Single-residue edits to a nanobody designed against VapC ribonuclease AF_1683

The target is the VapC ribonuclease AF_1683 from Archaeoglobus fulgidus.

Target sequence: MAALIDTGIFFGFYSLKDVHHMDSVAIVVHAVEGKWGRLFVTNHILDETLTLLKYKKLPADKFLEGFVESGVLNIIYTDDEVERKALEVFKARVYEKGFSYTDAISEVVAEELKLKLISYDSRFSLPTIGRDYWKSLDESERKRISAILREKGIDG

Starting nanobody (VHH), numbered sequentially rather than by an antibody scheme: EVQLVESGGGVVQPGGSLRLSCAASGFTFSFYLMSWVRQAPGKGPEWVSRISGSGKYIYYADSVKGRFTISRDNSKNTLYLQMNSLRPEDTALYYCARWRLFGGPKLSSSQGTLVTVSS

All structures and binding effects described here are computed, and would have to be confirmed by experiment.

The first design carries F31Y in the binder's first complementarity-determining region (CDR1), where Phe31 lies against Ala147, Ile148 and Glu151 of a target helix. Predicted affinity increases, and this design becomes the running best. Tyr31 rests on target Arg144 and Ala147, and its backbone forms a hydrogen bond to Arg144, while the backbone of binder Thr28 loses its bond to target Glu151. The gain may come from how the loop sits on the helix, since the new bond does not involve the added hydroxyl.

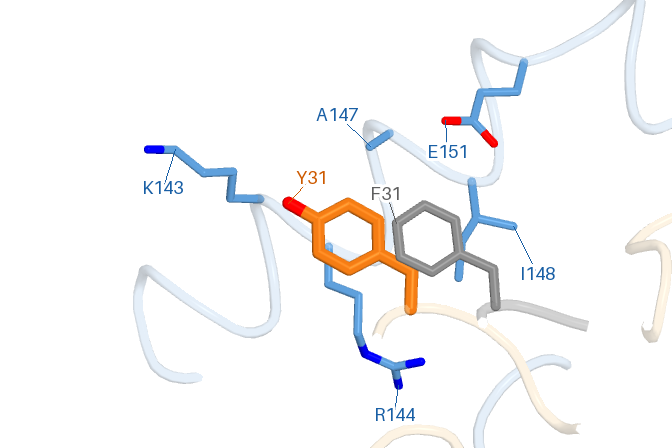
F31Y, with the old side chain in gray, the new one in orange, and target residues including Arg144, Ala147 and Glu151 in blue. In every panel, a dashed line is a polar contact in that particular model; some don't hold up in repeat predictions, and the text doesn't count them.

L107H changes a leucine near the end of CDR3 that has no lasting contact with the target. The design ranks about level with the running best, and the edit is not kept. His107 also stays out of the interface, which probably explains why the more polar side chain makes so little difference.

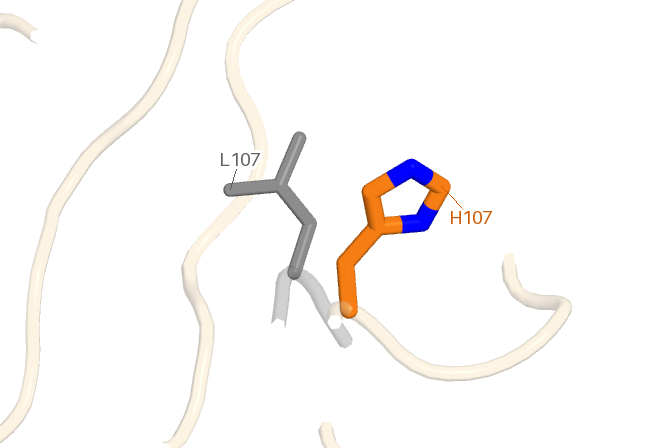
The L107H site, with no target residue near enough to be drawn.

R100D reverses the charge of a CDR3 residue that only grazes target Ile154 and Asp155. Computed binding is essentially unchanged, so Arg100 stays. The binder shifts, and Asp100 forms a salt bridge with target Lys152. That lysine also comes close to binder Arg98, and repulsion between the two positive charges may offset the new attraction.

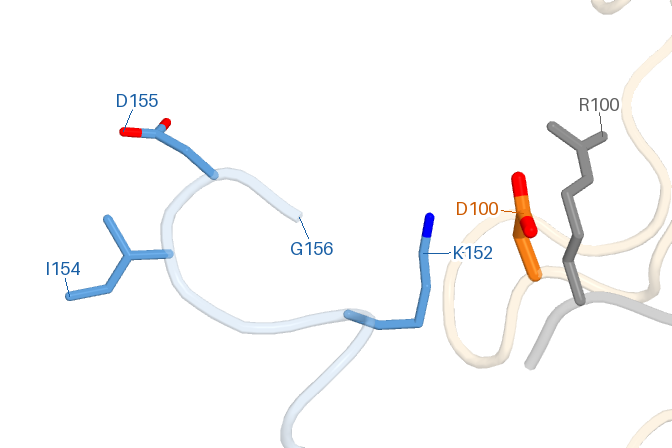
R100D beside target Lys152, Ile154, Asp155 and Gly156.

L101V shortens a CDR3 side chain that sits against the hydrophobic target residues Phe13, Ile148 and Leu149. The predicted effect is negative, and Leu101 is retained. In a shifted pose, Val101 meets target Phe13, Val28, Val32, Phe67 and Ile154, but binder Trp99 leaves target Val29 and binder Phe102 leaves target Leu149. The shorter, branched side chain seems to find its partners at the expense of its neighbours' packing.

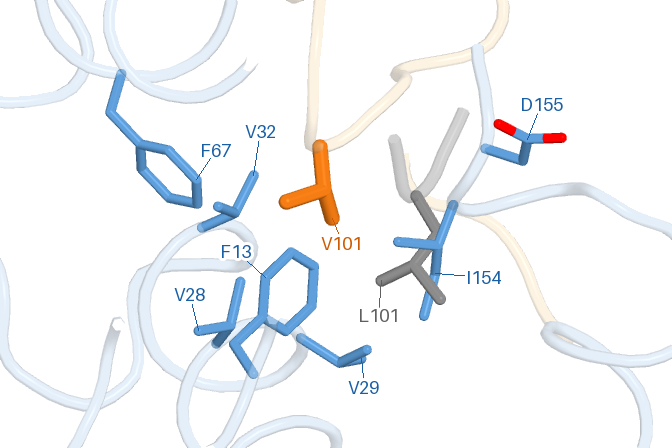
L101V among target residues including Phe13, Val28, Val32, Phe67 and Ile154.

Y31D puts an acid in place of the binder tyrosine that contacts target Arg144 and Ala147. Predicted affinity stays about the same, and the running best keeps Tyr31. Asp31 gives up Ala147 but preserves both the contact with Arg144 and the backbone hydrogen bond to it. In this setting the ring appears dispensable as long as that attachment survives, and a negative charge is a reasonable neighbour for arginine.

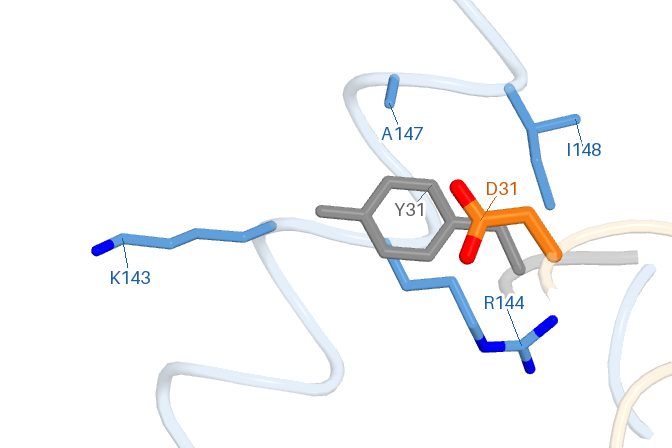
Y31D next to target Lys143, Arg144, Ala147 and Ile148.

R50M replaces an arginine at the start of CDR2, in only marginal contact with target Val32, with an uncharged, flexible side chain. Computed binding goes down sharply, and the edit is dropped. Met50 has no stable partner on the target. Binder Leu33 and Ser52 both lose target Glu33, and binder Tyr57 loses target Lys35. Arg50 may therefore help seat this whole side of the interface, although its own contact is too slight to explain so large an effect.

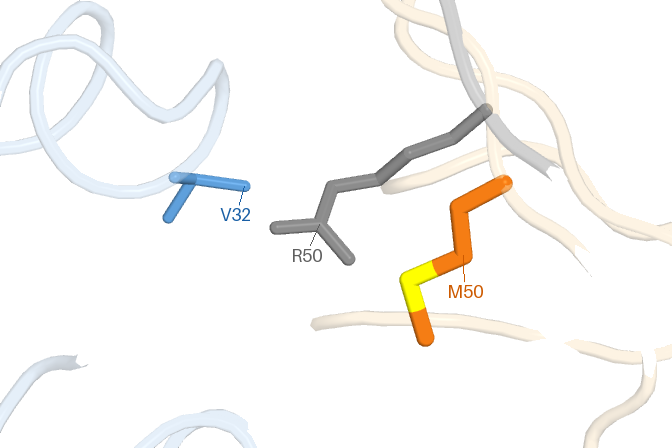
R50M shown with target Val32.

In CDR1, Y32H alters a tyrosine that lies against target Ile148 and Glu151 and hydrogen-bonds to the latter. The predicted effect is roughly neutral, and Tyr32 remains. His32 keeps the bond to Glu151 without the packing of the larger ring. New contacts elsewhere, including a hydrogen bond from binder Trp47 to the backbone of target Ser70, may make up the difference.

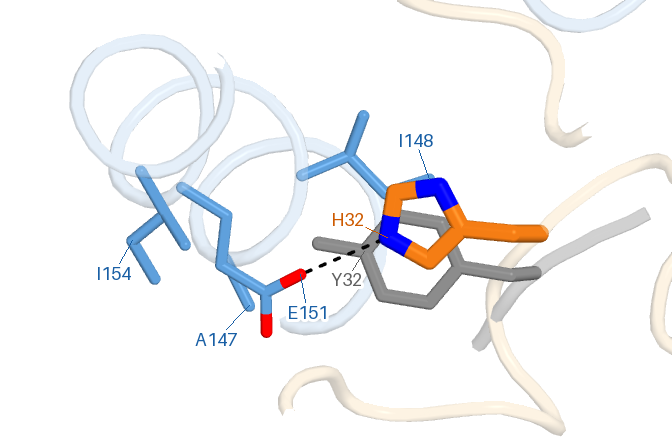
Y32H beside target Ala147, Ile148, Glu151 and Ile154.

Y32N exchanges the same tyrosine, with its contacts to target Ile148 and Glu151, for a small amide. This design probably ranks lower than the running best and is not carried forward. The pose changes, Asn32 scarcely reaches Glu151, and binder Tyr31 loses its hold on target Arg144. Asparagine may be too short to keep the hydrogen bond that both tyrosine and histidine make.

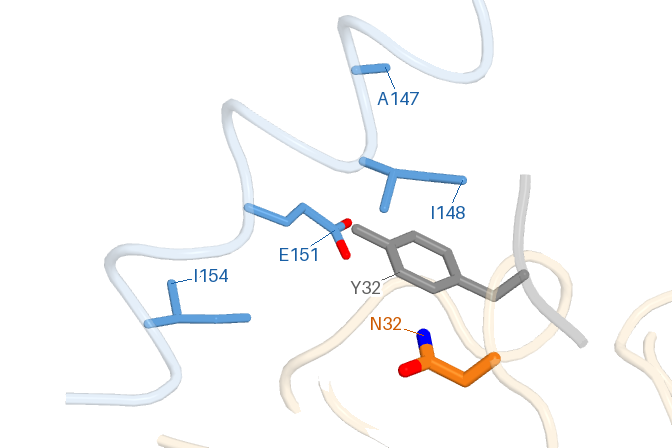
Y32N with target Ala147, Ile148, Glu151 and Ile154.

Y31L places an aliphatic side chain where binder Tyr31 touches target Ala147 and Arg144 and bonds to the arginine through its backbone. Predicted affinity decreases, so the tyrosine stays. Leu31 settles on target Ala147 and Ile148 in an altered pose, without the Arg144 bond, and binder Thr28 regains its backbone bond to target Glu151. This resembles the starting arrangement with Phe31, suggesting that hydrophobic contact here does not replace the attachment to Arg144.

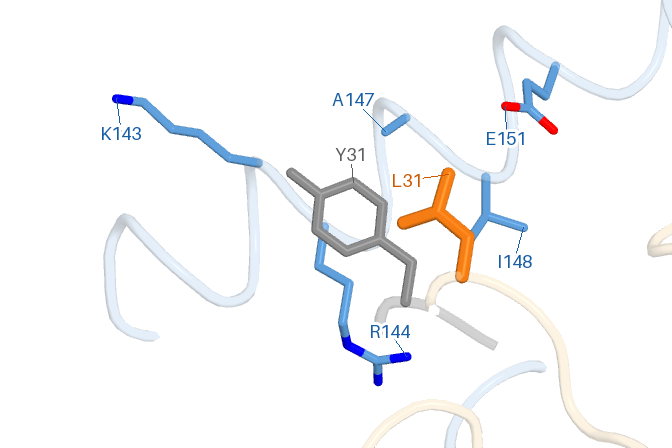
Y31L near target residues including Arg144, Ala147 and Ile148.

R100T introduces a small, neutral residue where binder Arg100 brushes target Ile154 and Asp155. The design ranks slightly higher and becomes the running best, now carrying F31Y and R100T. Thr100 rests against Asp155, and binder Phe102 picks up target Lys152. A compact side chain may fit this target loop a little better than a long arginine that forms no salt bridge there.

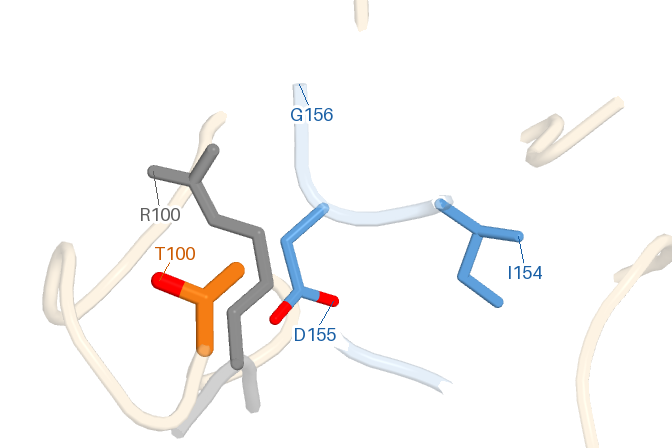
R100T alongside target Ile154, Asp155 and Gly156.

Y31D is next made with Thr100 in place, where binder Tyr31 contacts target Arg144, Ala147 and Ile148 and keeps its backbone bond to Arg144. The predicted effect is strongly negative, and the edit is discarded. Asp31 now makes only glancing contact with target Glu33, Arg144 and Ile148, the backbone bond is gone, and binder Tyr32 loses target Ile148. Aspartate seems to be tolerated only while the Arg144 attachment holds, so an edit that is neutral in one design can be costly in a close relative.

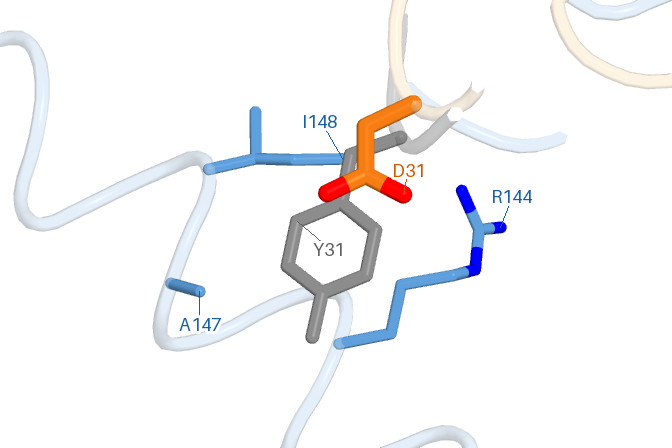
Y31D with target Arg144, Ala147 and Ile148.

Y32H is also made in the Thr100 design, in which binder Tyr32 still touches target Ile148 and hydrogen-bonds to Glu151. Computed binding goes down, and Tyr32 is kept. His32 holds on to Glu151 but not Ile148. Binder Tyr31 also loses its backbone bond to target Arg144, and binder Arg98 its salt bridge with target Asp155. These wider losses may explain why histidine costs more here than it does alongside Arg100.

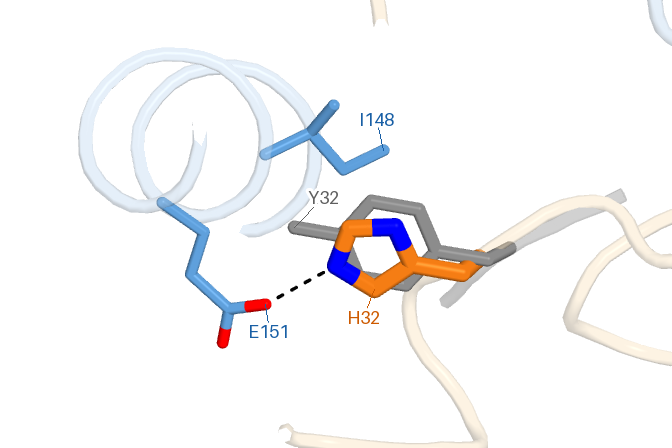
Y32H next to target Ile148 and Glu151.

Y31E brings a longer acid to the binder position that rests on target Arg144, Ala147 and Ile148. The design ranks lower and is set aside. In a shifted pose, Glu31 lacks the bond to Arg144 and lies near target Glu151. Repulsion between the two carboxylates probably adds to the cost of losing the tyrosine's contacts.

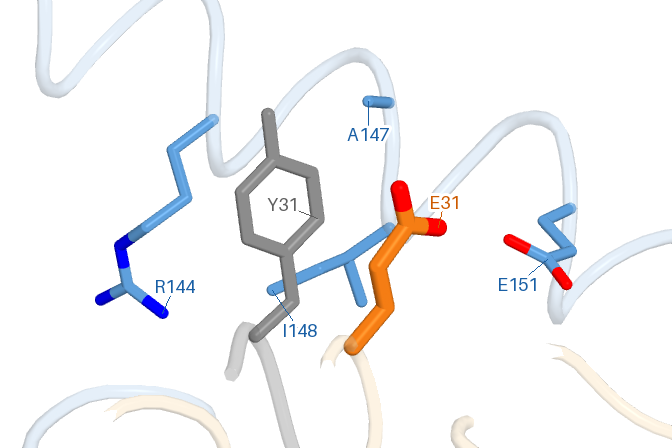
Y31E beside target Arg144, Ala147, Ile148 and Glu151.

P105G removes the ring of a CDR3 proline that leans on target Ser70. Predicted affinity decreases greatly, and Pro105 stays. Gly105 makes no persistent target contact. Binder Trp47 engages target Ser70 and Gly71, while in CDR1 Tyr32 loses target Glu151. Because proline restricts the backbone and glycine frees it, the loss may reflect a loosened CDR3 more than the missing contact itself.

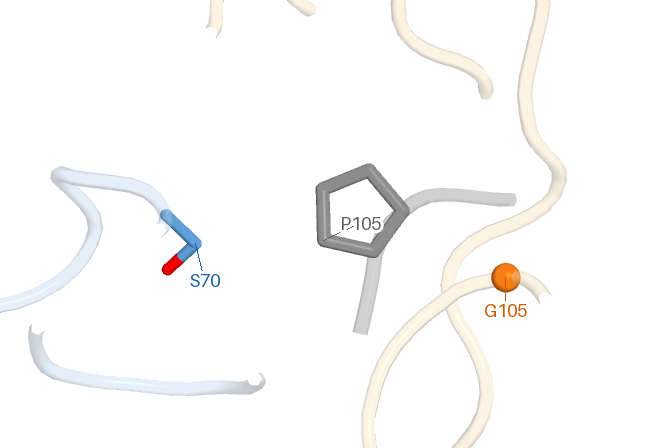
P105G shown with target Ser70.

F102Y adds a hydroxyl to the CDR3 ring that sits among target Phe13, Tyr14, Leu149 and Lys152. Computed binding hardly moves, leaving the running best as it is. Tyr102 touches the same residues and forms no new hydrogen bond, so the hydroxyl appears to be accommodated without contributing much.

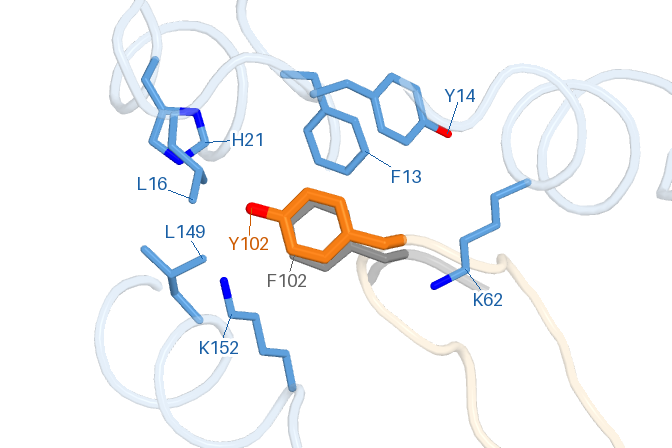
F102Y among target residues including Phe13, Tyr14, Leu149 and Lys152.

F102L swaps that ring, in contact with target Phe13, Tyr14, Leu149 and Lys152, for a smaller aliphatic side chain. The predicted effect is positive, and the edit joins F31Y and R100T in the running best. The binder adopts a new pose in which Leu102 keeps Phe13, reaches target Gly66, Phe67, Ile154 and Asp155, and forms a backbone-to-backbone hydrogen bond with Ile154. Binder Leu101 gains target Val29 as binder Trp99 leaves it. Leucine plausibly fits a hydrophobic site that neither aromatic residue occupies, letting the two backbones pair.

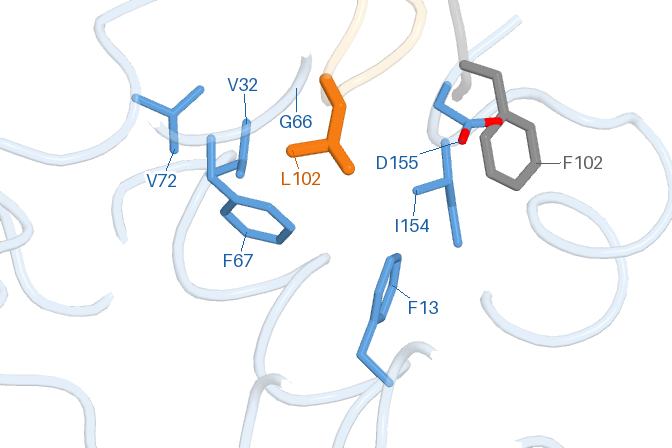
F102L, with the old binder laid onto the new pose, near target residues including Phe13, Gly66, Phe67 and Ile154.

G103S adds a side chain to a CDR3 glycine that only skims target Ile154 and Asp155. Predicted affinity decreases slightly, and Gly103 is retained. With the pose shifted, Ser103 hydrogen-bonds to target Glu65 and pairs its backbone with that of target Gly66. However, binder Thr100 loses target Asp155 and binder Leu101 loses target Val29. The added polar bonds apparently do not quite repay the disturbed packing.

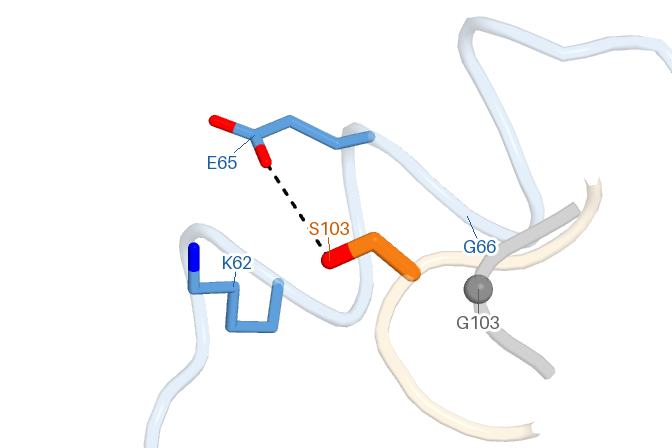
G103S, with the old binder laid onto the new pose, beside target Lys62, Glu65 and Gly66.

R50W substitutes a bulky aromatic residue for binder Arg50, which in the running best hydrogen-bonds to the backbone of target Val32. The design ranks far lower, and the edit is not kept. The complex cannot be modelled with confidence, so no new contacts can be assigned. Together with the methionine result, this suggests that hydrophobic bulk cannot stand in for arginine's long, charged, hydrogen-bonding side chain.

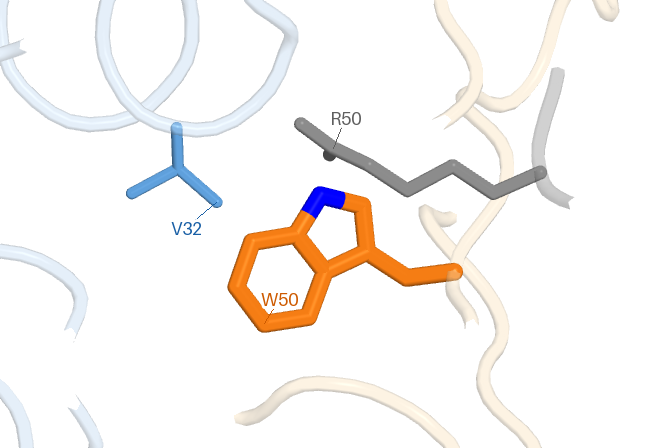
R50W shown with target Val32.

T100D places a negative charge where binder Thr100 lies against target Gly153, Asp155 and Gly156. Computed binding goes down, and Thr100 stays. The binder shifts, Asp100 is left in faint contact with Gly153, and binder Leu101 loses target Val29. The salt bridge to target Lys152 seen with R100D does not form. Without it, a carboxylate is probably a poor match for a loop that carries Asp155.

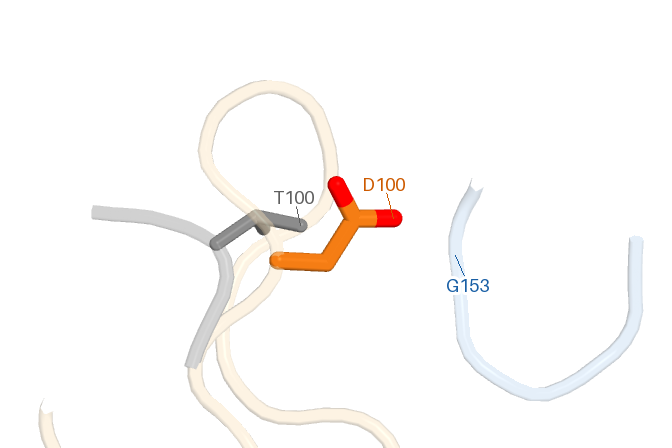
T100D, with the old binder laid onto the new pose, near target Gly153.

The best design overall combines F31Y, R100T and F102L. It ranks far higher than the starting nanobody, and its interface is predicted with moderate confidence.

Final sequence: EVQLVESGGGVVQPGGSLRLSCAASGFTFSYYLMSWVRQAPGKGPEWVSRISGSGKYIYYADSVKGRFTISRDNSKNTLYLQMNSLRPEDTALYYCARWTLLGGPKLSSSQGTLVTVSS

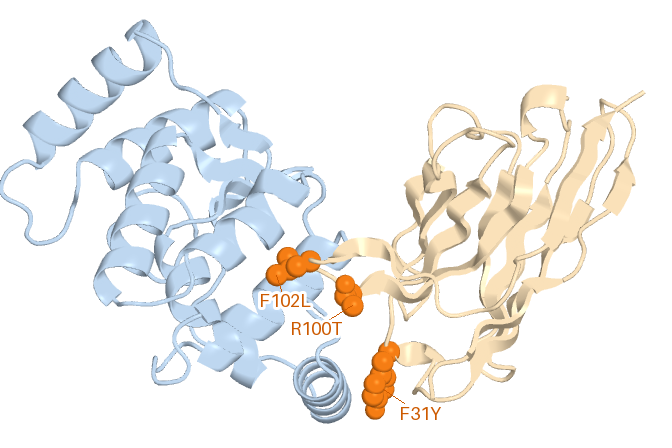
The whole final complex, with the target in pale blue, the binder in pale orange, and the side chains that differ from the start as orange spheres.

The predictions favor a binder that holds this target in three places. On the target helix bearing Arg144 and Glu151, they favor tyrosines at binder positions 31 and 32, the first with its backbone bonded to Arg144 and the second reaching both Ile148 and Glu151. At the hydrophobic surface formed by target Phe13, Val29, Val32, Phe67 and Ile154, they favor leucines at binder positions 101 and 102, whose backbones pair with the target's terminal loop, preceded by a small, neutral threonine at 100. Along target Val32 to Lys35, they favor binder Arg50 bonded to the Val32 backbone, with binder Leu33, Tyr57 and Tyr59 adding contacts that no edit tests directly.

The predictions also favor keeping binder Pro105, probably for the shape of CDR3, and more weakly Gly103. They argue against leucine or an acid at 31, smaller side chains at 32, valine at 101, and aspartate in place of Thr100. The largest predicted losses come from a hydrophobic replacement of Arg50, glycine at 105 and, once Thr100 is present, aspartate at 31.